Scientist: The target is the Nitrosopumilus output domain-containing protein.

Target sequence: MTCLIERSMNEARKALVVLAIEKTLLEVGKATYDEVLGKLYEDYGCYLADCYEKPEYLAHVLEELYGPNHVIIIESIKKYLAETGAQEDISQFIIKISE

Starting minibinder: QDLEEELIRKMKEFNRLAEDVKDGYNPDAFEEVNEFGKVVEKEFKKVKKKGYSKDRKESLLKLLIEVLDALLDDLEALKEEEEEEKEKEEKEEN

Here is the predicted structure of the unmutated complex.
């Protein structure tokens, strides 16, 4: 019974992280958004939703596409998520994407 | 009729369900759900205020609806948990 709410909360946490990623990329620009999604699919066969479970995929794609400037994008995602009063699972995403 | 109207309807539903469970058996989970609900409301206000292109606005509104749908599921799960705990307490009192 308690496990039902934890599974449901994990879906909300995942959805929020995906929202943060997409919002951040769209604020940079549609071209950036399209390039990142395309590269994720080409390199890993995955979508933005998979980046909650595999933050390193997003980090690698961003670094490959934008070099050192990718840190600006990661910091924007982290700032957004920090403002949500993140739970431990979201904190783990933040840690992993920063590596 | 559009994604904005759908989001508004779901936010109203969120508020109604939230009132039903806000003083329930799992206050920590409710607080997290409520904080995420505040994020959705904040981002919706930004989407209306900023001059996003039609395509960007549509993409962001769809994501906000997806978050809100997950939060509504969370509120339903909290409500079910409260009903189960209340039923368990009634059995123990017999």
């Amino acid at each position: 019974m308690t496990c039902l709410i934890e599974r449901s909360m994990n879906e909300a946490r995942k959805a929020l992280v995906v929202l943060a990623i997409e919002k951040t990329l769209l604020e940079v620009g549609k071209a950036t958004y399209d390039e990142v999604l395309g590269k994720l699919y080409e390199d890993y066969g995955c979508y933005l939703a998979d980046c909650y479970e595999k933050p390193e995929y997003l980090a690698h794609v961003l670094e490959e596409l934008y070099g050192p400037n990718h840190v600006i994008i990661i910091e924007s995602i982290k700032k957004y998520l920090a403002e949500t009063g993140a739970q431990e699972d979201i904190s783990q995403f933040i840690i992993k994407i920063s590596e | 009729q559009d994604l904005e109207e759908e989001l508004i309807r779901k936010m109203k539903e969120f508020n109604r369900l939230a009132e039903d469970v806000k003083d329930g058996y799992n206050p920590d989970a409710f607080e997290e759900v409520n904080e995420f609900g505040k994020v959705v409301e904040k981002e919706f206000k930004k989407v209306k205020k900023k001059g996003y292109s039609k395509d960007r606005k549509e993409s962001l509104l769809k994501l906000l609806i997806e978050v809100l749908d997950a939060l509504l599921d969370d509120l339903e799960a909290l409500k079910e948990e409260e009903e189960e705990e209340k039923e368990k307490e009634e059995k123990e009192e017999n």

Colleague: All structures and effects on binding here are computed predictions, not measurements.

Scientist: The first trial is S59I. In binder helix 3, S59 hydrogen-bonds to target E22. Is the predicted effect on affinity positive, negative or null?

Colleague: Strongly positive, so S59I is kept. I59 gives up the hydrogen bond and rests against target L26 and Y33, while binder K46 no longer sits near the like charge of target K23. Covering that hydrophobic patch is probably worth more than the serine's polar contact.

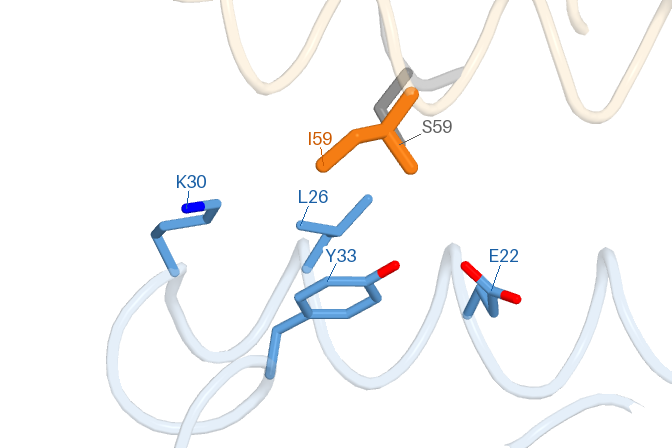
S59I, with the old side chain gray, the new one orange, and target E22, L26, K30 and Y33 blue. Only one of the repeated predictions is pictured each time, with dashes for its possible hydrogen bonds; the text goes by what most predictions agree on, which may be fewer bonds.

Scientist: E32, in binder helix 2, forms a salt bridge with target R13 and touches M9 and Q87. Does E32P give better predicted affinity than the best design so far?

Colleague: No, far poorer. The variant has no reliable predicted placement on the target. Proline removes the charge and lacks the backbone hydrogen a helix needs, so either change could be responsible.

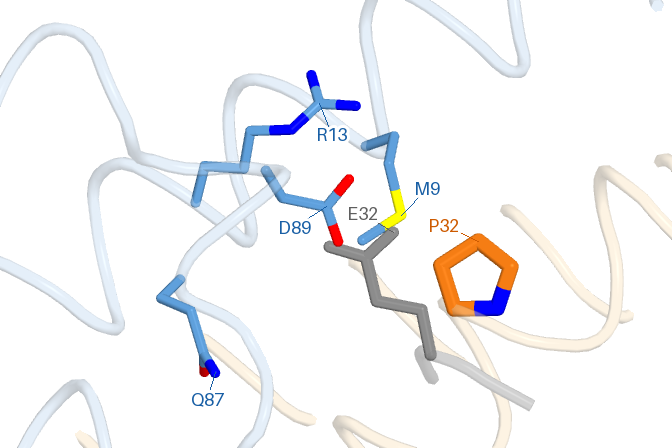
E32P with target M9, R13, Q87 and D89.

Scientist: Binder E43, also in helix 2, lies against target K23 and Y80 and hydrogen-bonds to that tyrosine. Does E43M improve predicted binding?

Colleague: No, it makes it much worse, and no bound arrangement emerges with confidence. Methionine has a similar reach but no carboxylate, which suggests that this site needs the hydrogen bond, the negative charge near the lysine, or both.

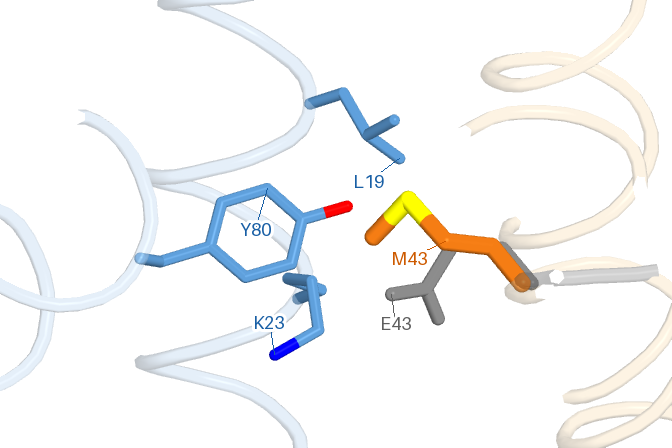
E43M laid onto the earlier design's pose, with target L19, K23 and Y80.

Scientist: L63, in binder helix 3, contacts target L19 and E22. With L63Q, would you expect a stronger or weaker binder?

Colleague: Stronger, by prediction, and L63Q joins S59I. Q63 keeps both neighbours, adds target V18 and hydrogen-bonds to the backbone of target A15. That polar anchor plausibly outweighs two changes elsewhere: binder V67 loses touch with target L19, and binder K46 is again near target K23.

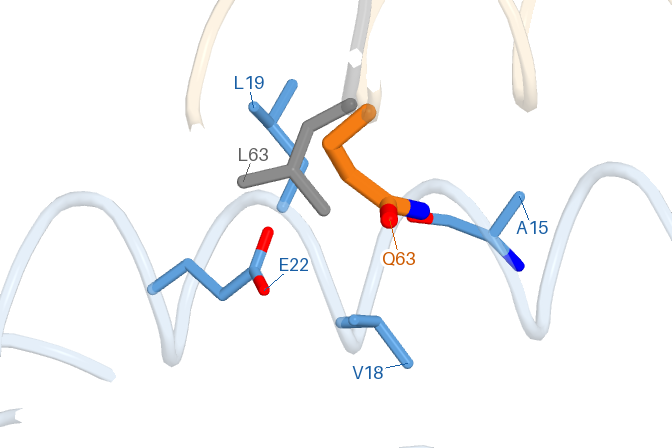
L63Q with target A15, V18, L19 and E22.

Scientist: Further along helix 3, binder A70 sits against target E11 and A12. Good or bad for predicted binding: A70S?

Colleague: Neither, so alanine stays. S70 touches the same two residues. It seems small enough to fit, but its hydroxyl gains no hydrogen bond to the target.

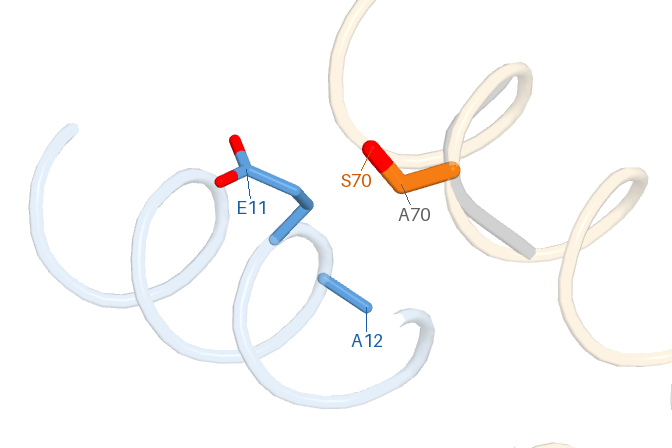
A70S with target E11 and A12.

Scientist: Binder F36, in helix 2, covers target A12, R13 and L16. Binder D74, in helix 3, touches target I5, S8 and M9, hydrogen-bonding to S8 and the M9 backbone. Where does F36I+D74A stand against the best design so far?

Colleague: Far behind in predicted binding, with no trustworthy placement on the target. Alanine cannot make the aspartate's side-chain hydrogen bonds, and isoleucine offers less surface than the ring. This trial alone cannot separate the two losses.

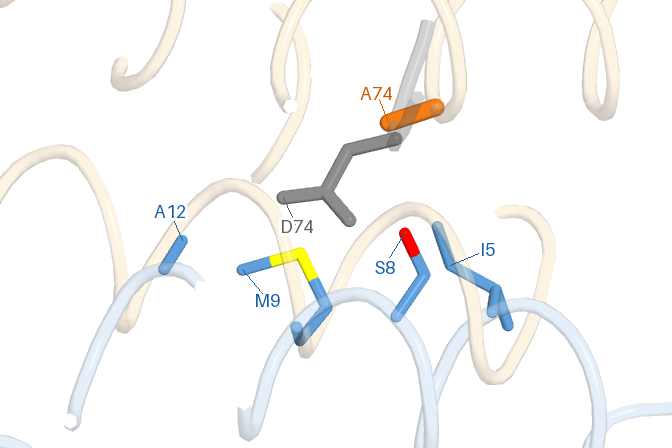
D74A, with the variant laid onto the earlier design's pose, beside target I5, S8, M9 and A12.

Scientist: V67I+D74T changes that same aspartate along with binder V67, which touches only target A15 from helix 3. Is the effect on modelled affinity positive, negative or null?

Colleague: Positive, and both swaps are carried forward. I67 reaches target A15, L16 and L19, while T74 retains hydrogen bonds to target S8 and the M9 backbone. Binder F36 now meets target M9, binder E81 meets target I5, and binder E43 forms a salt bridge with target K23. Fuller hydrophobic packing with the polar anchor preserved may explain the gain, though neither swap can be credited alone.

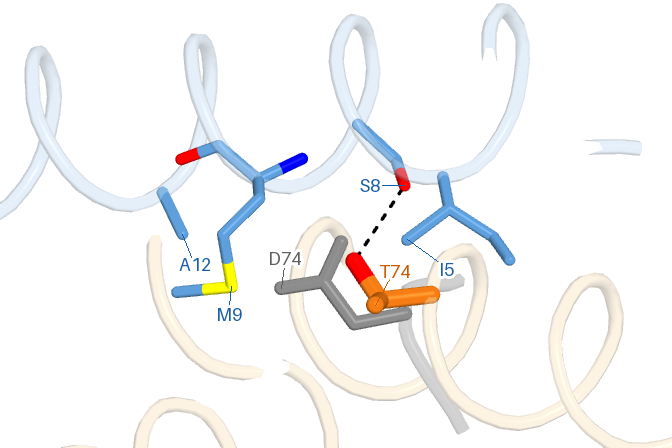
D74T with target I5, S8, M9 and A12.

Scientist: L60, in binder helix 3, leans on target K23 and L26. Does L60R give better affinity than the best design so far?

Colleague: No, predicted affinity is about equal, so leucine stays. R60 forms a salt bridge with target E22, which binder I59 now also touches, but it leaves target L26 and puts positive charge beside K23. The gains and costs may cancel.

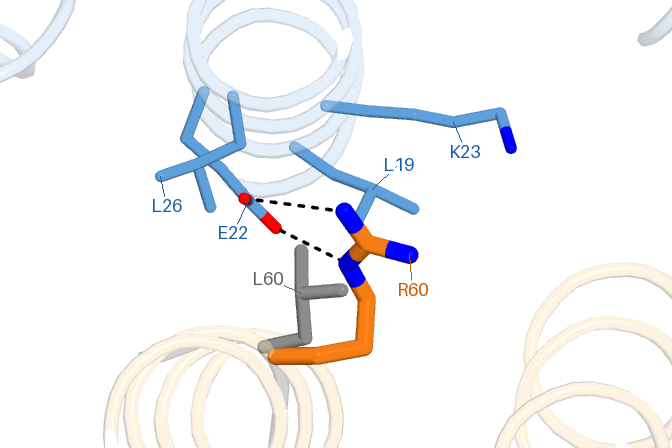
L60R with target L19, E22, K23 and L26.

Scientist: Later in helix 3, binder A77 nestles against target L4 and I5, and binder E81 also touches I5. Does A77V+E81Q improve binding?

Colleague: No, predicted binding is much worse. The binder sits differently on the target, and neither new residue holds a consistent contact. Branched valine may crowd a spot suited to alanine, but the lost charge at 81 could also matter.

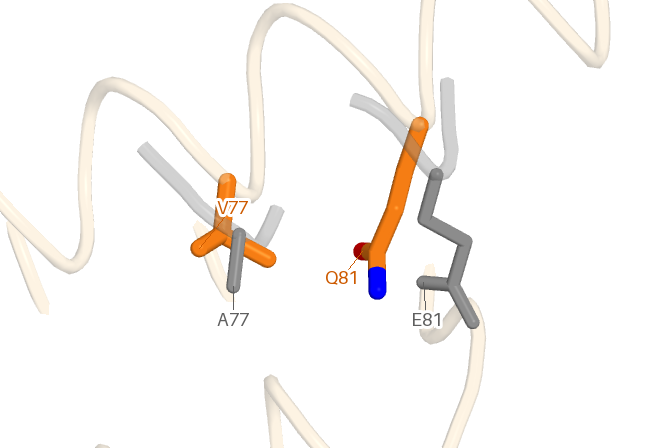
A77V+E81Q, with the old binder laid onto the new pose and no target residue close enough to draw.

Scientist: D73, in binder helix 3, only grazes target S8. Would D73L make a stronger or weaker binder?

Colleague: Neither; the prediction is comparable, and the swap is dropped. L73 is just as marginal to the interface, so it probably has little hydrophobic surface to cover.

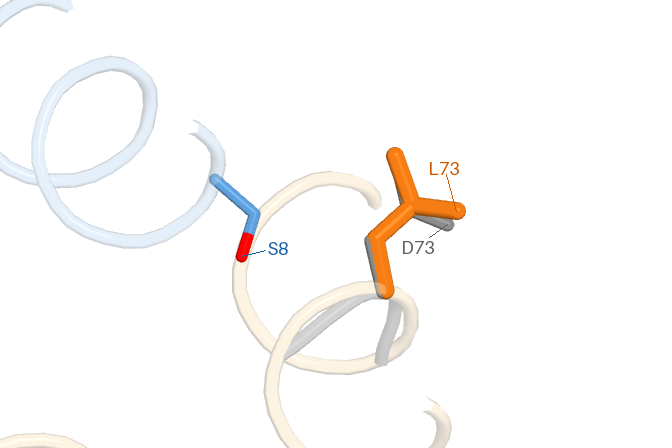
D73L with target S8.

Scientist: In the same helix, binder E66 hardly reaches target A15, while binder E81 rests on target I5. Good or bad for binding: E66Q+E81A?

Colleague: Neither, as modelled, so the pair is left out. Q66 remains peripheral, A81 only brushes target I5, and binder E43 loses its packing against target K23. The charge at 81 looks dispensable here, which points tentatively to A77V in the earlier setback.

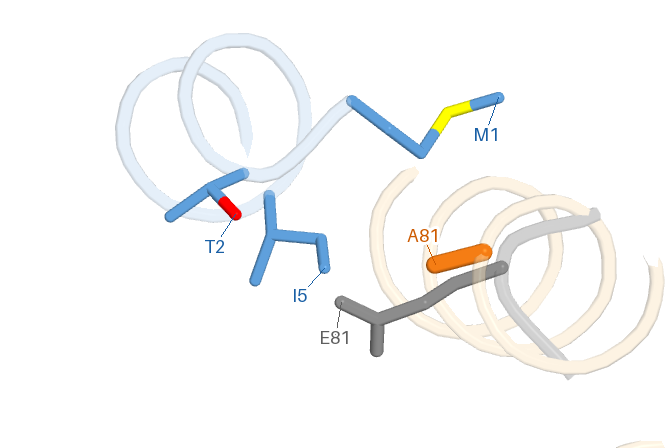
E81A with target M1, T2 and I5.

Scientist: Binder R56, early in helix 3, touches target L26, and binder E66 still skims target A15. Where does R56V+E66K stand relative to the best design so far?

Colleague: Level in predicted binding, and neither swap is kept. V56 still meets target L26, and K66 remains at the fringe of A15. Apparently neither position depends much on its charge.

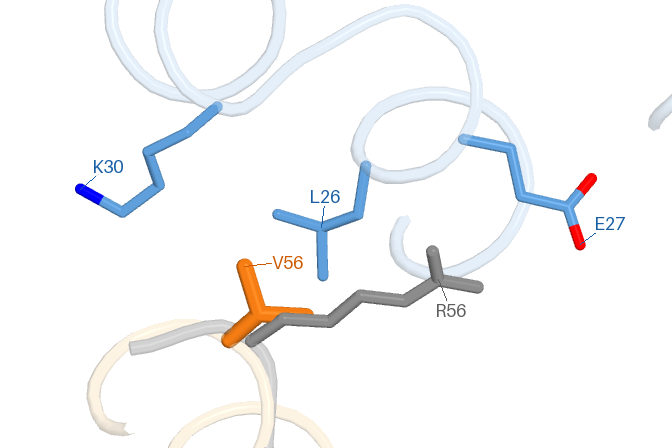
R56V with target L26, E27 and K30.

Scientist: Back in helix 2, binder F36 now spans target M9, A12, R13 and L16. Is the predicted effect of F36Y positive, negative or null?

Colleague: Null, so phenylalanine stays. Y36 keeps only target R13 and L16, but binder V33 picks up target M9 and binder V39 picks up target L16. These neighbours may make up for what the ring gives up.

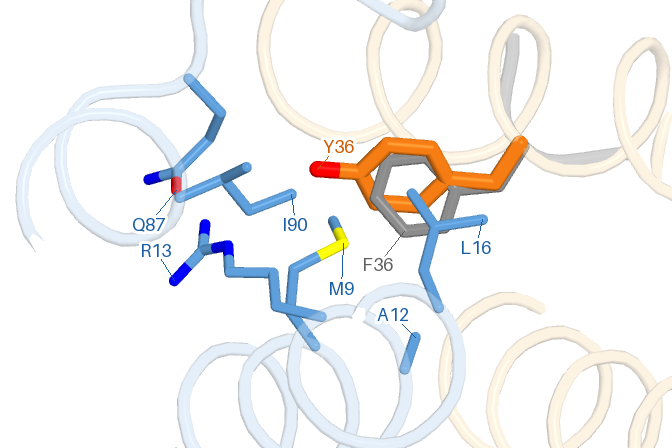
F36Y with target M9, A12, R13, L16, Q87 and I90.

Scientist: F36I+R56V replaces that same ring and the binder arginine beside target L26. Does it give better affinity than the best design so far?

Colleague: No, computed affinity is about equal, and the pair is set aside. I36 makes only glancing contact with target M9, A12 and L16, while V56 holds on to L26. Binder E32 gains target Q87 and binder V33 gains target M9, perhaps compensating for the smaller side chain.

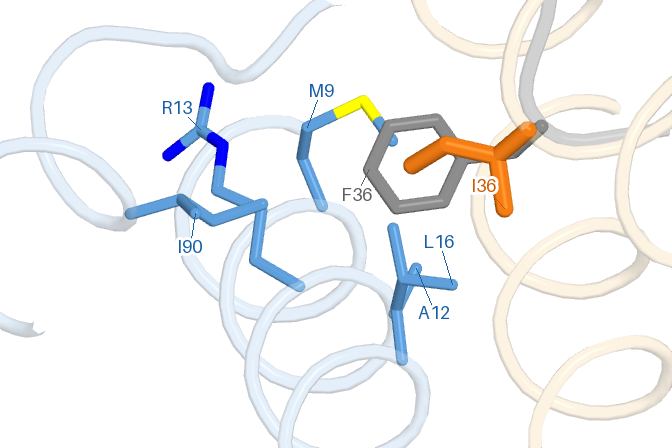
F36I with target M9, A12, R13, L16 and I90.

Scientist: And F36I alone, taking the ring off target M9, A12, R13 and L16? Does that improve predicted binding?

Colleague: No, it is roughly neutral, so F36 remains. I36 again scarcely reaches the target, while binder V33 and V39 meet target M9 and L16, respectively. This tolerance suggests that D74A drove the large loss with F36I+D74A, although that trial came before V67I+D74T changed the surroundings.

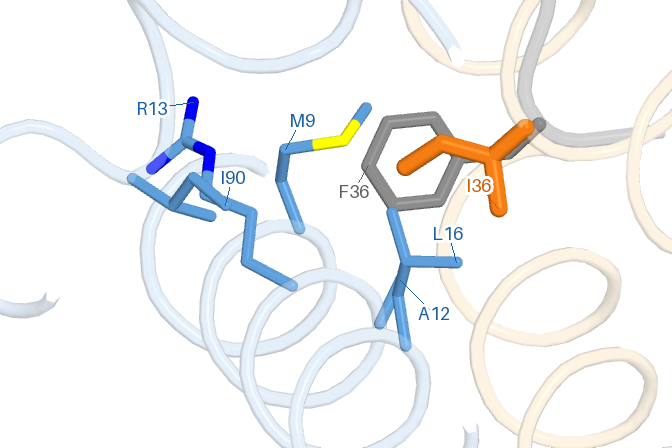
F36I beside target M9, A12, R13, L16 and I90.

Scientist: Binder L60 still lies against target K23 and L26. Would you call L60V a stronger or weaker binder?

Colleague: Neither; it is predicted to be comparable and is not adopted. The shorter V60 only brushes target L19 and L26, while binder I59 adds contact with target E22. With arginine also tolerated, position 60 seems undemanding.

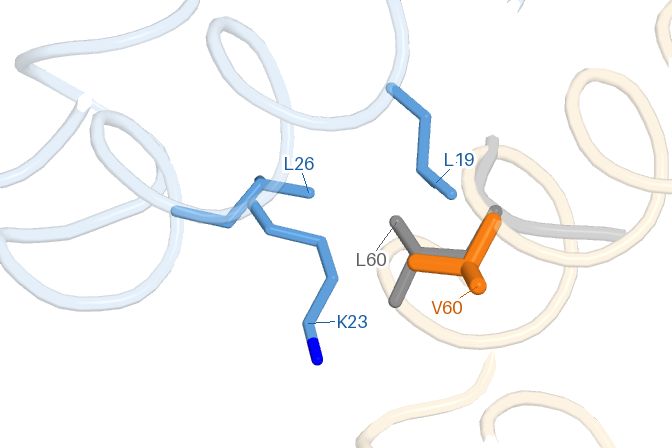
L60V with target L19, K23 and L26.

Scientist: D55, early in binder helix 3, is just within reach of target K30. Good or bad for binding: D55E?

Colleague: Neither, in the prediction, so aspartate stays. The longer E55 does settle against target K30 and form a salt bridge. At the interface's edge, that pairing may do little more than replace the charges' interactions with water.

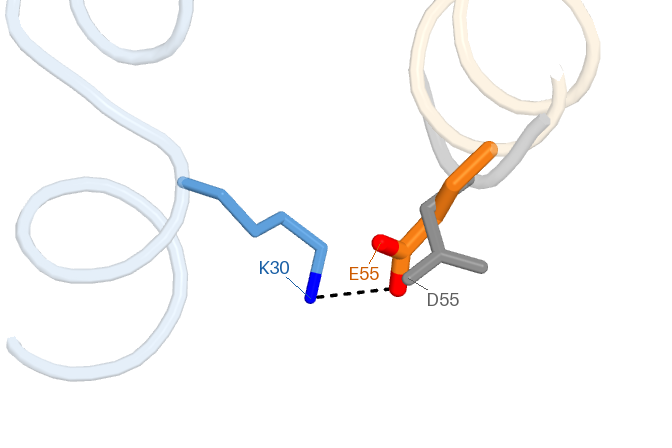
D55E with target K30.

Scientist: In helix 3, binder Q63 hydrogen-bonds to the target's A15 backbone and touches V18, L19 and E22, while binder A70 meets target E11 and A12. Where does Q63H+A70T stand against the best design so far?

Colleague: Far behind in predicted binding. H63 hydrogen-bonds to the backbone of target A15 and L19 and touches A15, V18 and L19, but leaves E22. T70 keeps alanine's neighbours. Binder V33 gains target M9, and binder K50 forms a salt bridge with target E27, but binder T74 loses its bond to the target's M9 backbone. The bulkier pair may disturb that anchor, though the contacts don't clearly explain so large a drop.

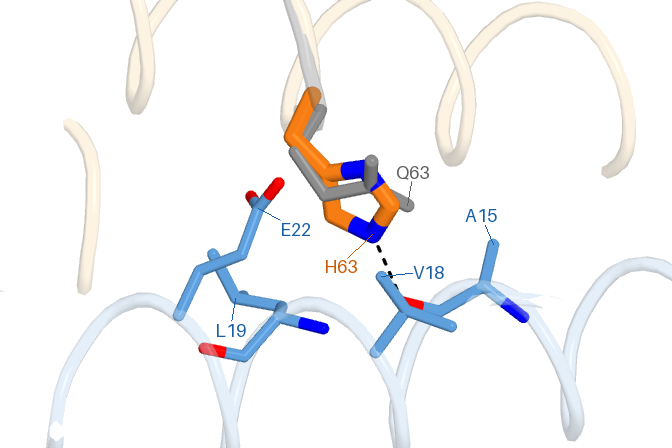
Q63H with target A15, V18, L19 and E22.

Scientist: Binder D73 still makes only faint contact with target S8. Is the effect of D73S on predicted affinity positive, negative or null?

Colleague: Null, and the swap is not kept. S73 has the same faint contact. Aspartate, leucine and serine all fare alike, so this position probably contributes little.

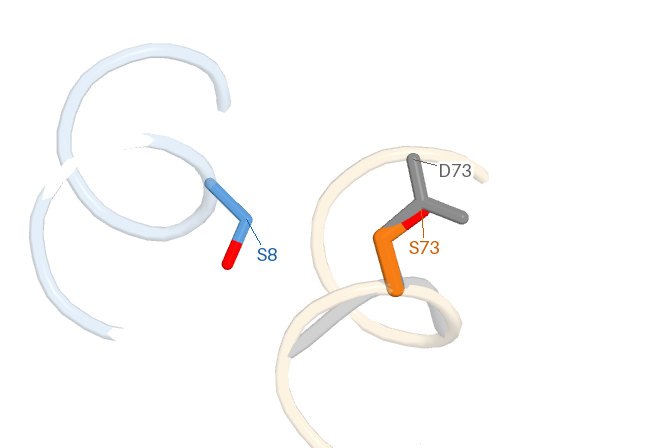
D73S with target S8.

Scientist: Which design is best overall?

Colleague: The one carrying S59I+L63Q+V67I+D74T. It is predicted to bind far better than the start, with a confidently modelled interface.

Final sequence: QDLEEELIRKMKEFNRLAEDVKDGYNPDAFEEVNEFGKVVEKEFKKVKKKGYSKDRKEILLKQLIEILDALLDTLEALKEEEEEEKEKEEKEEN

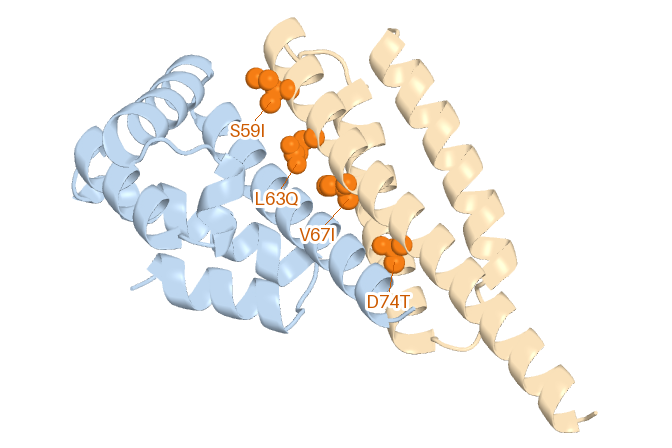
The whole final complex, with the target pale blue, the binder pale orange and the side chains that differ from the start as orange spheres.

Scientist: What does this target want from a binder?

Colleague: The predictions favor hydrophobic packing along binder helix 3, secured by hydrogen bonds to the target's backbone. That means isoleucine at 59 against target L26 and Y33, and glutamine at 63 bonding to target A15. As a pair, they favor isoleucine at 67 over target A15, L16 and L19, and threonine at 74 bonding to target S8 and M9. In binder helix 2, they favor keeping glutamate at 32 opposite target R13, and at 43 opposite target K23 and Y80.

Binder position 36 accepts phenylalanine, tyrosine or isoleucine, and 70 accepts alanine or serine. The swaps tried at 55, 56, 60, 66 and 73 bring no predicted gain, even when they add a salt bridge. The predictions argue against proline at 32 and methionine at 43. Less certainly, because the evidence comes from paired swaps, they also argue against removing the hydrogen-bonding side chain at 74, enlarging alanine at 77, or combining histidine at 63 with threonine at 70.